Researcher: The target is a single-stranded DNA-binding protein from Megasphaera: MNQIIVSGNLGDDPRTAVTATGRAVARFSLCSKMKYTDANGEQKEIPEWHRCIAWGKIADDVSMFLSKGDYIMALGREQSRSYTDKNNIKRSITEINVQSIWMTLMYFREKSQKSAQTPQNYKDIGQEVHEEEIPF

The starting binder is an 86-residue minibinder: GEEEEKEIQAAFLSLMERHGLNKLKESFIKLMESGEPSAEELAKFLNKAPRVLGEKAQGKEEFSDEDIEVIKKSLDYLYDLLRKAQ

Backbone model:
């Protein structure tokens, strides 16, 4: 079983879309800090970026509640997919297919939710994406 | 019910002890001492717990699938308590 827990801050606002069949999808990055001890015995931190994808209700929650800089914990499955770039070079990307998220303070997010209830905000996150462009 | 809640709490305490998360464990014990933690107390704990657990998961010690289920159930339970306390 390929389950992983990651936590970190969103690098940018989530990118969201709706597929031709009406399925919600959201993509975002999480910046985690990986701690290590250097040769001098000092503790150091380096950033580690995780590409995350969410579907359905989780994608809706991501779209509605999360913004750049927000801190969350996510549980998901690590998945790899291949694609051919514009230069005809085969590339591989590793993503976390998110199954659950836990936001830091749900009840403080109410103010952000009120600002997101306009139809224009909803349309900006509802762009159509073909499912063949998201192979996993 | 009350029996399921006690089982969740006991499993979470055991997980934190097994993984050396002593500060988080003591905070959880203090949180649950009253029997009815306030929304403010729950929010304070839940502001830190996902960060602590997430950092532990990334520090080369892997949580088992059973540990992950305990974490999921425990956080879901505590967030539900927070939602009800508001």
């Amino acid at each position: 079983m390929n389950q992983i827990i990651v936590s970190g801050n969103l690098g940018d606002d989530p990118r969201t879309a709706v597929t031709a069949t009406g399925r919600a999808v959201a993509r975002f990055s999480l910046c985690s800090k990986m701690k290590y001890t250097d040769a001098n015995g000092e503790q150091k931190e380096i950033p580690e970026w995780h590409r995350c994808i969410a579907w359905g209700k989780i994608a809706d929650d991501v779209s509605m509640f999360l913004s750049k800089g927000d801190y969350i914990m996510a549980l998901g499955r690590e998945q790899s997919r291949s694609y051919t770039d514009k230069n005809n070079i085969k590339r591989s990307i590793t993503e976390i297919n998110v199954q659950s998220i836990w936001m830091t303070l749900m009840y403080f997010r109410e103010k952000s939710q009120k600002s997101a209830q306009t139809p224009q905000n909803y349309k900006d996150i509802g762009q159509e994406v073909h499912e063949e462009e998201i192979p996993f | 019910g009350e029996e399921e809640e006690k089982e969740i709490q006991a499993a979470f305490l055991s997980l934190m002890e097994r993984h050396g998360l002593n500060k988080l464990k003591e905070s959880f014990i203090k949180l649950m001492e009253s029997g009815e933690p306030s929304a403010e107390e729950l929010a304070k704990f839940l502001n830190k717990a996902p960060r602590v657990l997430g950092e532990k998961a990334q520090g080369k010690e892997e949580f088992s699938d059973e540990d992950i289920e305990v974490i999921k159930k425990s956080l879901d339970y505590l967030y539900d308590l927070l939602r009800k306390a508001q």

Where do they meet?

Modeller: The binder's third and fourth helices lie against target strands bearing Ile5, Met73 and Trp102, and the loop from Met103 onward. All structures and outcomes here are computed, not measured. Each mutant is compared with the reference, the best design so far.

Researcher: What about binder leucine 46 to aspartate with leucine 75 to phenylalanine?

Modeller: The mutant ranks lower. Leu46 grazes target Thr104, and binder Leu75 rests on target Met73 and Trp102. The mutant has no reliable pose, and neither substitution can be singled out.

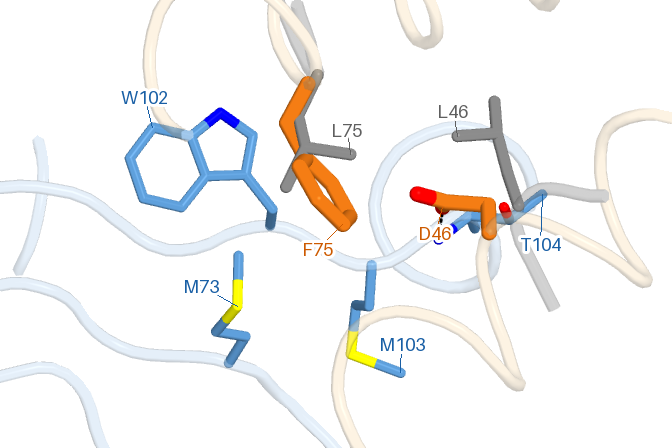
Leucine 46 to aspartate and leucine 75 to phenylalanine near target Met73, Trp102 and Thr104, with old side chains gray, new ones orange and target residues blue. Here and below, any dashes link polar atoms that lie close in one sampled model; a bond that most other predictions lack is treated as absent in the text.

Researcher: Tyrosine 79 to phenylalanine?

Modeller: That is predicted to be harmful. Tyr79 lies against target Trp102 and Met103, hydrogen-bonding to the latter's backbone. Phenylalanine docks uncertainly, perhaps because it keeps the rigid ring without the anchoring hydroxyl.

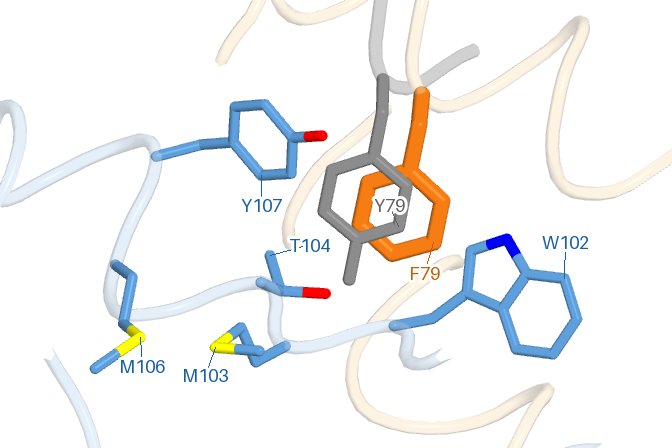
Tyrosine 79 to phenylalanine near target Trp102 and Met103.

Researcher: Proline 50 to lysine, glutamate 55 to aspartate and leucine 75 to tyrosine?

Modeller: The modelled interface deteriorates sharply, leaving no dependable pose. Glu55 only brushes target Ser7, but positions 50 and 75 both meet target Met73, where polar groups may be costly to bury.

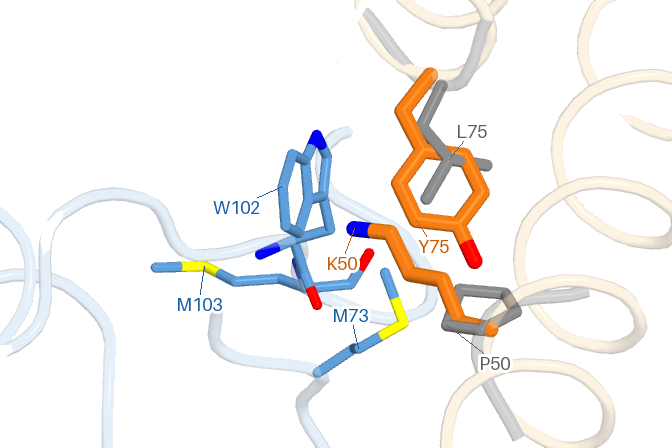
Proline 50 to lysine and leucine 75 to tyrosine, overlaid on the earlier pose near target Met73 and Trp102.

Researcher: Proline 50 to methionine, alanine 57 to serine and leucine 75 to phenylalanine?

Modeller: This comes out ahead in the prediction and becomes the reference. Beyond proline's contact with target Met73, Met50 reaches Tyr71, Trp102 and Thr104, and its backbone bonds to Ser7. Position 57 trades packing on target Ile5 for a hydrogen bond to its backbone. Phe75 keeps leucine's partners. The three share the credit.

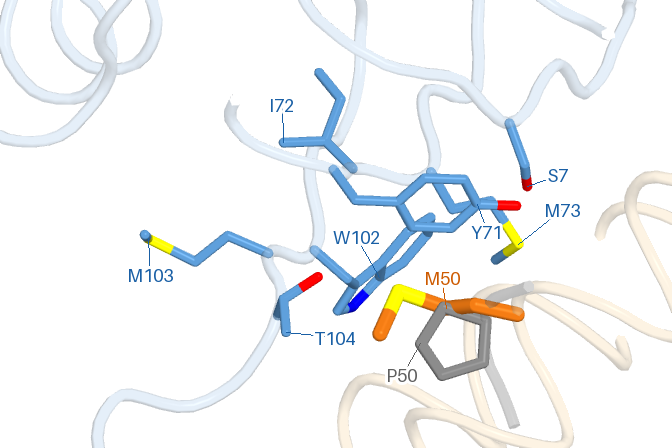
Proline 50 to methionine near target Ser7, Tyr71, Met73 and Trp102.

Researcher: Glycine 54 to serine?

Modeller: The modelled interface improves, so Ser54 stays. Glycine hardly reaches target Ser7, whereas serine sits against Val6 and Ser7 and hydrogen-bonds to the Ser7 backbone. The pose shifts, costing binder Glu55 its salt bridge to target Lys35, but a small hydroxyl apparently suits this strand.

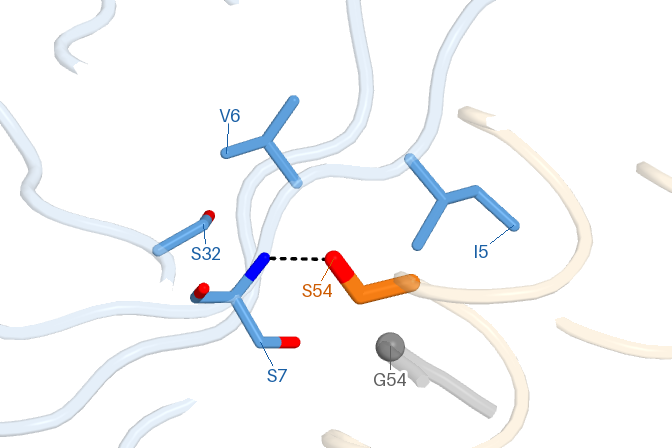
Glycine 54 to serine beside target Val6 and Ser7.

Researcher: Lysine 72 to methionine?

Modeller: It is inferior by the score. Both side chains lie against target Leu75 and Trp102, so the contacts do not explain why.

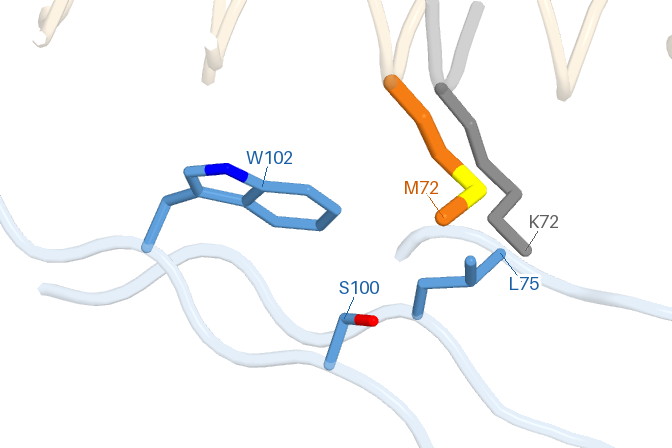
Lysine 72 to methionine beside target Leu75 and Trp102.

Researcher: Methionine 50 to leucine, leucine 53 to phenylalanine and glutamate 55 to tryptophan?

Modeller: They rank far lower. Position 50 keeps target Met73 but swaps Tyr71 and Ile72 for Met103 and Thr104. Phe53 remains marginal, and Trp55 leans on target Lys35. The pose moves and binder Gln58 loses target Met34 and His50, possibly displaced by the added bulk.

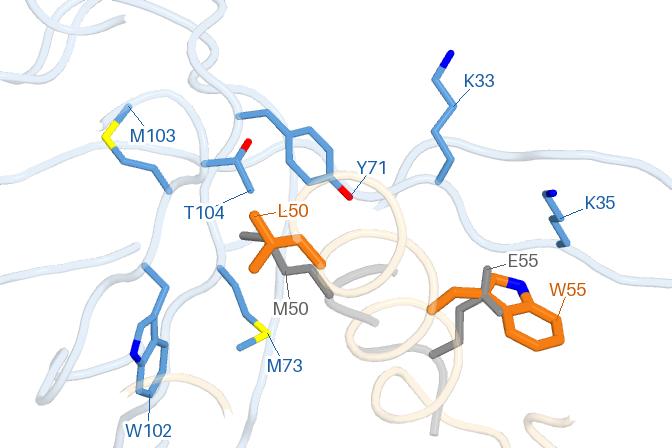
Methionine 50 to leucine and glutamate 55 to tryptophan near target Lys35, Tyr71 and Met73.

Researcher: Leucine 82 to isoleucine, arginine 83 to aspartate and glutamine 86 to alanine?

Modeller: This mutant comes out behind in the prediction. Leu82's packing on target Leu105 disappears, as do Gln86's faint contacts, while position 83 has no lasting partner either way. The helix end may lose its hold.

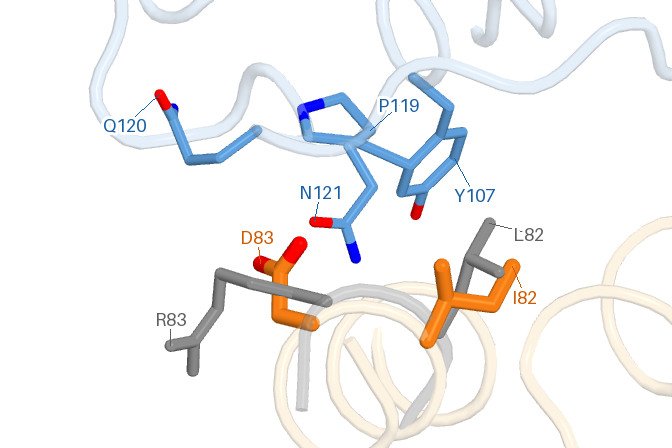
Leucine 82 to isoleucine and arginine 83 to aspartate, with the old binder overlaid on the new pose near target Tyr107, Pro119, Gln120 and Asn121.

Researcher: Glutamine 58 to histidine?

Modeller: It is predicted to be very harmful. Histidine retains target Val6, Met34 and His50 but loses the hydrogen bond to Ser32. Glutamine's flexible amide probably bridges Ser32 and His50 in a way the ring cannot.

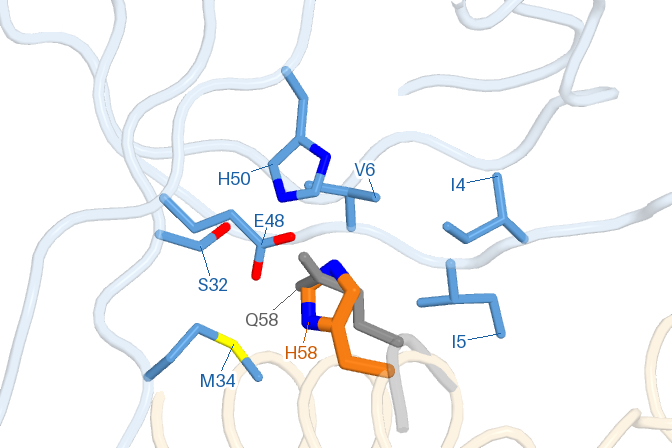
Glutamine 58 to histidine near target Ser32, Met34 and His50.

Researcher: Tyrosine 79 to methionine?

Modeller: Methionine is superior by the score and is carried forward. It gives up tyrosine's bonds to the target backbone, so those are dispensable, and packs along Trp102, Met103 and Thr104. Binder Met50 gains target Trp102 and Met103 while losing Ile72. A flexible chain may fit here more easily than a ring.

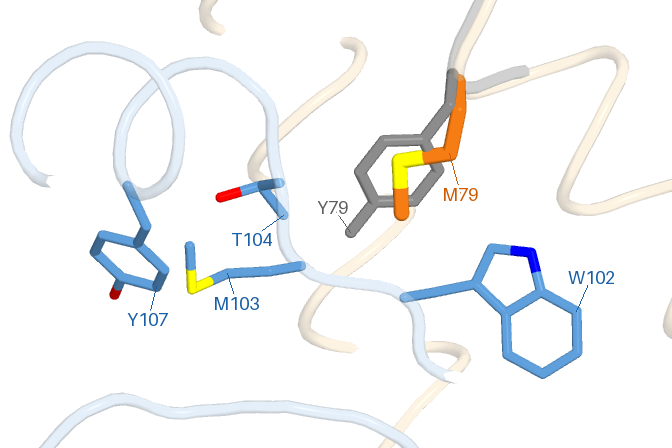
Tyrosine 79 to methionine beside target Trp102, Met103 and Thr104.

Researcher: Leucine 53 to isoleucine?

Modeller: That is predicted to be harmless, with no clear gain, so leucine stays. Isoleucine turns a faint touch on target Ile5 into packing on Ile5 and Met73, but binder Phe63 loses Ile5, perhaps cancelling the benefit.

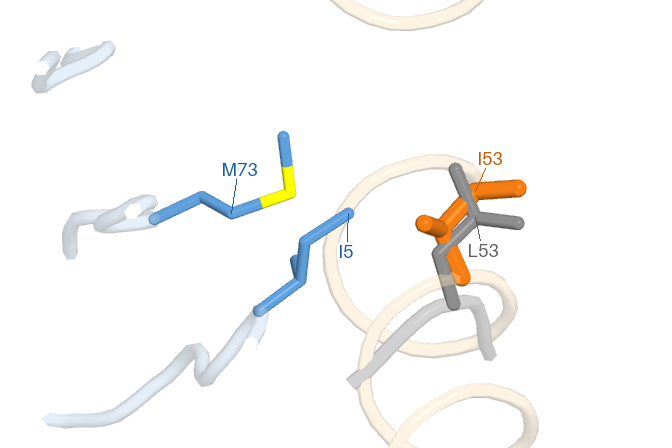
Leucine 53 to isoleucine near target Ile5 and Met73.

Researcher: Glutamate 40 to valine?

Modeller: The mutant ranks much lower and adopts a different pose. Glu40 only skims target Met106 and valine has no stable partner, which hardly explains so large a drop.

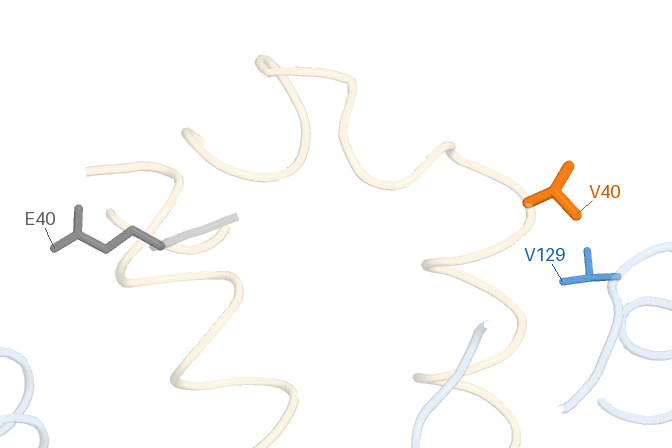
Glutamate 40 to valine, with the old binder overlaid on the new pose near target Val129.

Researcher: Lysine 72 to leucine, phenylalanine 75 to leucine and arginine 83 to glycine?

Modeller: These come out far behind in the prediction, without a trustworthy pose. Lys72 and Phe75 both cover target Trp102, and Arg83 now meets target Leu105. Smaller side chains may leave those surfaces bare, and glycine could loosen the helix.

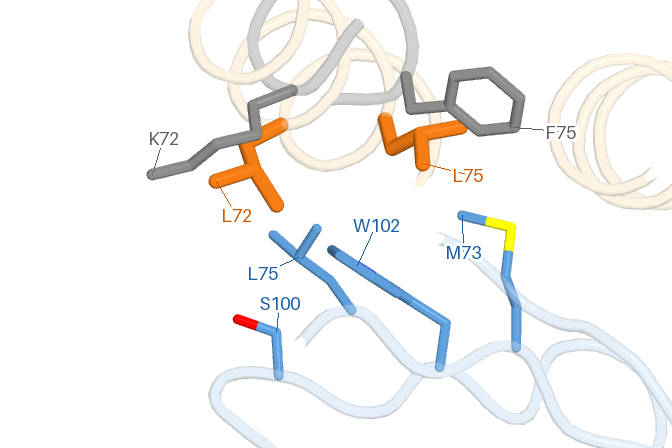
Lysine 72 to leucine and phenylalanine 75 to leucine near target Met73, Leu75 and Trp102.

Researcher: Arginine 51 to glutamine with methionine 79 to tryptophan?

Modeller: The pair is greatly inferior by the score. Position 51 stays peripheral and Trp79 keeps methionine's partners, but binder Met50 loses target Trp102 and Met103. Crowding by the large ring is plausible, though not isolated.

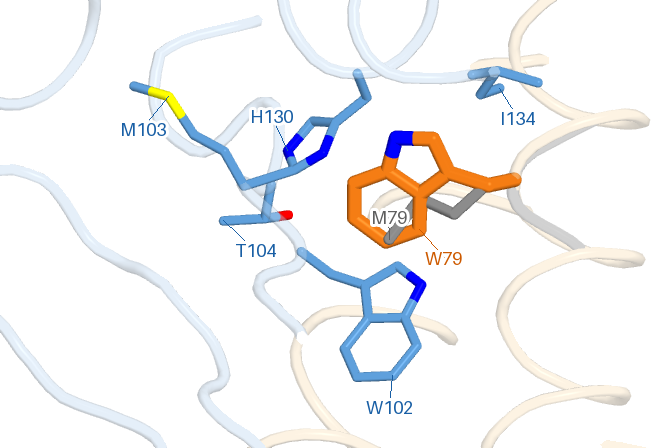
Methionine 79 to tryptophan, with the old binder overlaid on the new pose near target Trp102, Met103 and Thr104.

Researcher: Arginine 51 to leucine with isoleucine 71 to phenylalanine?

Modeller: The modelled interface deteriorates severely, and the placement becomes uncertain. Arg51 only grazes target Ser7 and Tyr71, while binder Ile71 rests on target Ile5, where a ring may not fit. Either substitution could be responsible.

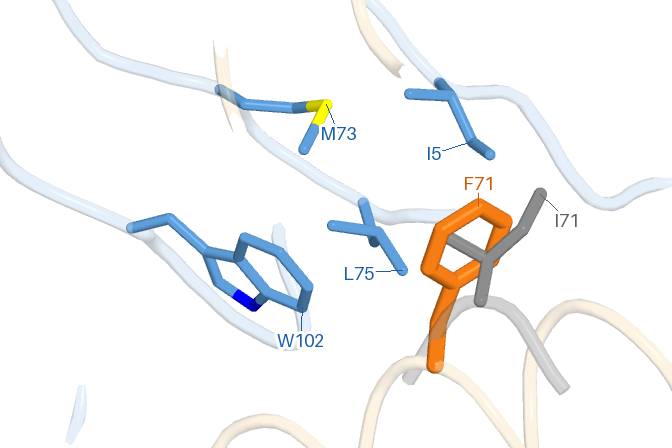
Isoleucine 71 to phenylalanine near target Ile5 and Met73.

Researcher: Glutamine 58 to lysine with leucine 82 to phenylalanine?

Modeller: Together they rank far lower. Lys58 loses the hydrogen bond to target His50 and the packing on Ile4, only brushing Met34 and Glu48. Phe82 keeps target Leu105 but loses Thr104. Both losses could matter.

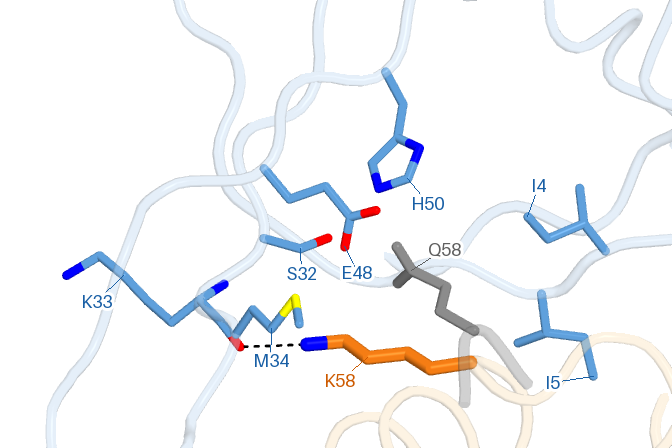
Glutamine 58 to lysine near target Met34, Glu48 and His50.

Researcher: Glycine 1 to serine with lysine 60 to glycine?

Modeller: This is predicted to be helpful and becomes the reference. Neither loop position holds a target contact before or after, so any effect is presumably indirect. Among several small rearrangements, binder Leu53 settles onto target Ile5 and Gln58 onto His50.

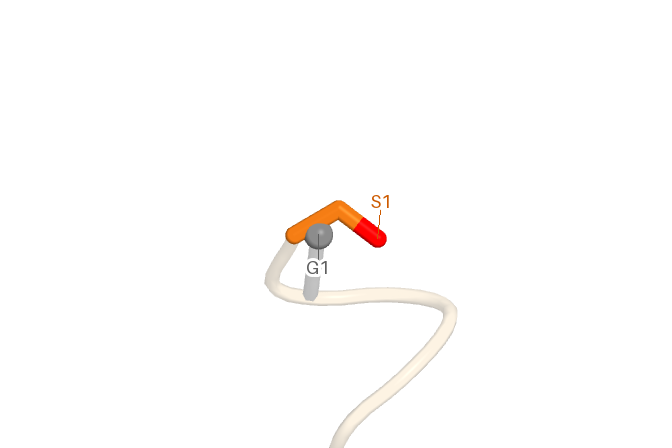
Glycine 1 to serine, with no target residue close enough to draw.

Researcher: Which design is best overall?

Modeller: That last mutant, which ranks far higher than the start and has a confidently predicted interface: SEEEEKEIQAAFLSLMERHGLNKLKESFIKLMESGEPSAEELAKFLNKAMRVLSEKSQGGEEFSDEDIEVIKKSFDYLMDLLRKAQ

It carries Ser1, Met50, Ser54, Ser57, Gly60, Phe75 and Met79.

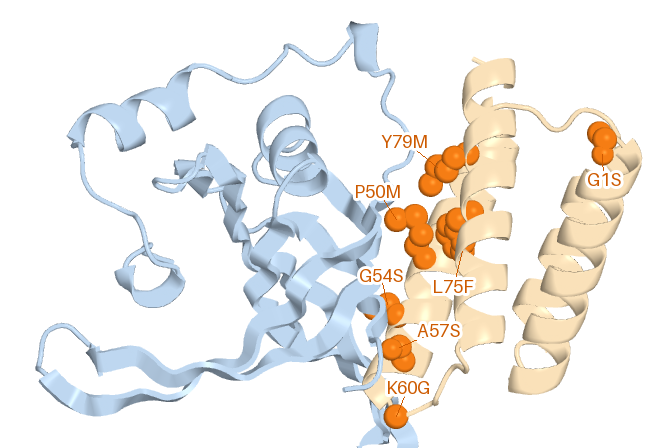
The final complex, with the target pale blue, the binder pale orange and side chains that differ from the start as orange spheres.

Researcher: What does this target want from a binder?

Modeller: The predictions favor hydrophobic cover from Tyr71 to Thr104 on the target, especially over Met73 and Trp102, supplied by flexible methionines at binder positions 50 and 79 with Phe75 and Lys72 alongside. Along target Ile5 to Ser7, they favor small hydroxyls at binder 54 and 57 that bond to the backbone. Binder Gln58 should stay to bridge target Ser32 and His50, and Leu82 to meet the Thr104 loop.

They disfavor histidine at binder 58, phenylalanine at 79, methionine at 72 and valine at 40. With less certainty, since these come in combinations, they also disfavor charges at 46 or 50 and bulky rings at 53, 55, 71 or 82.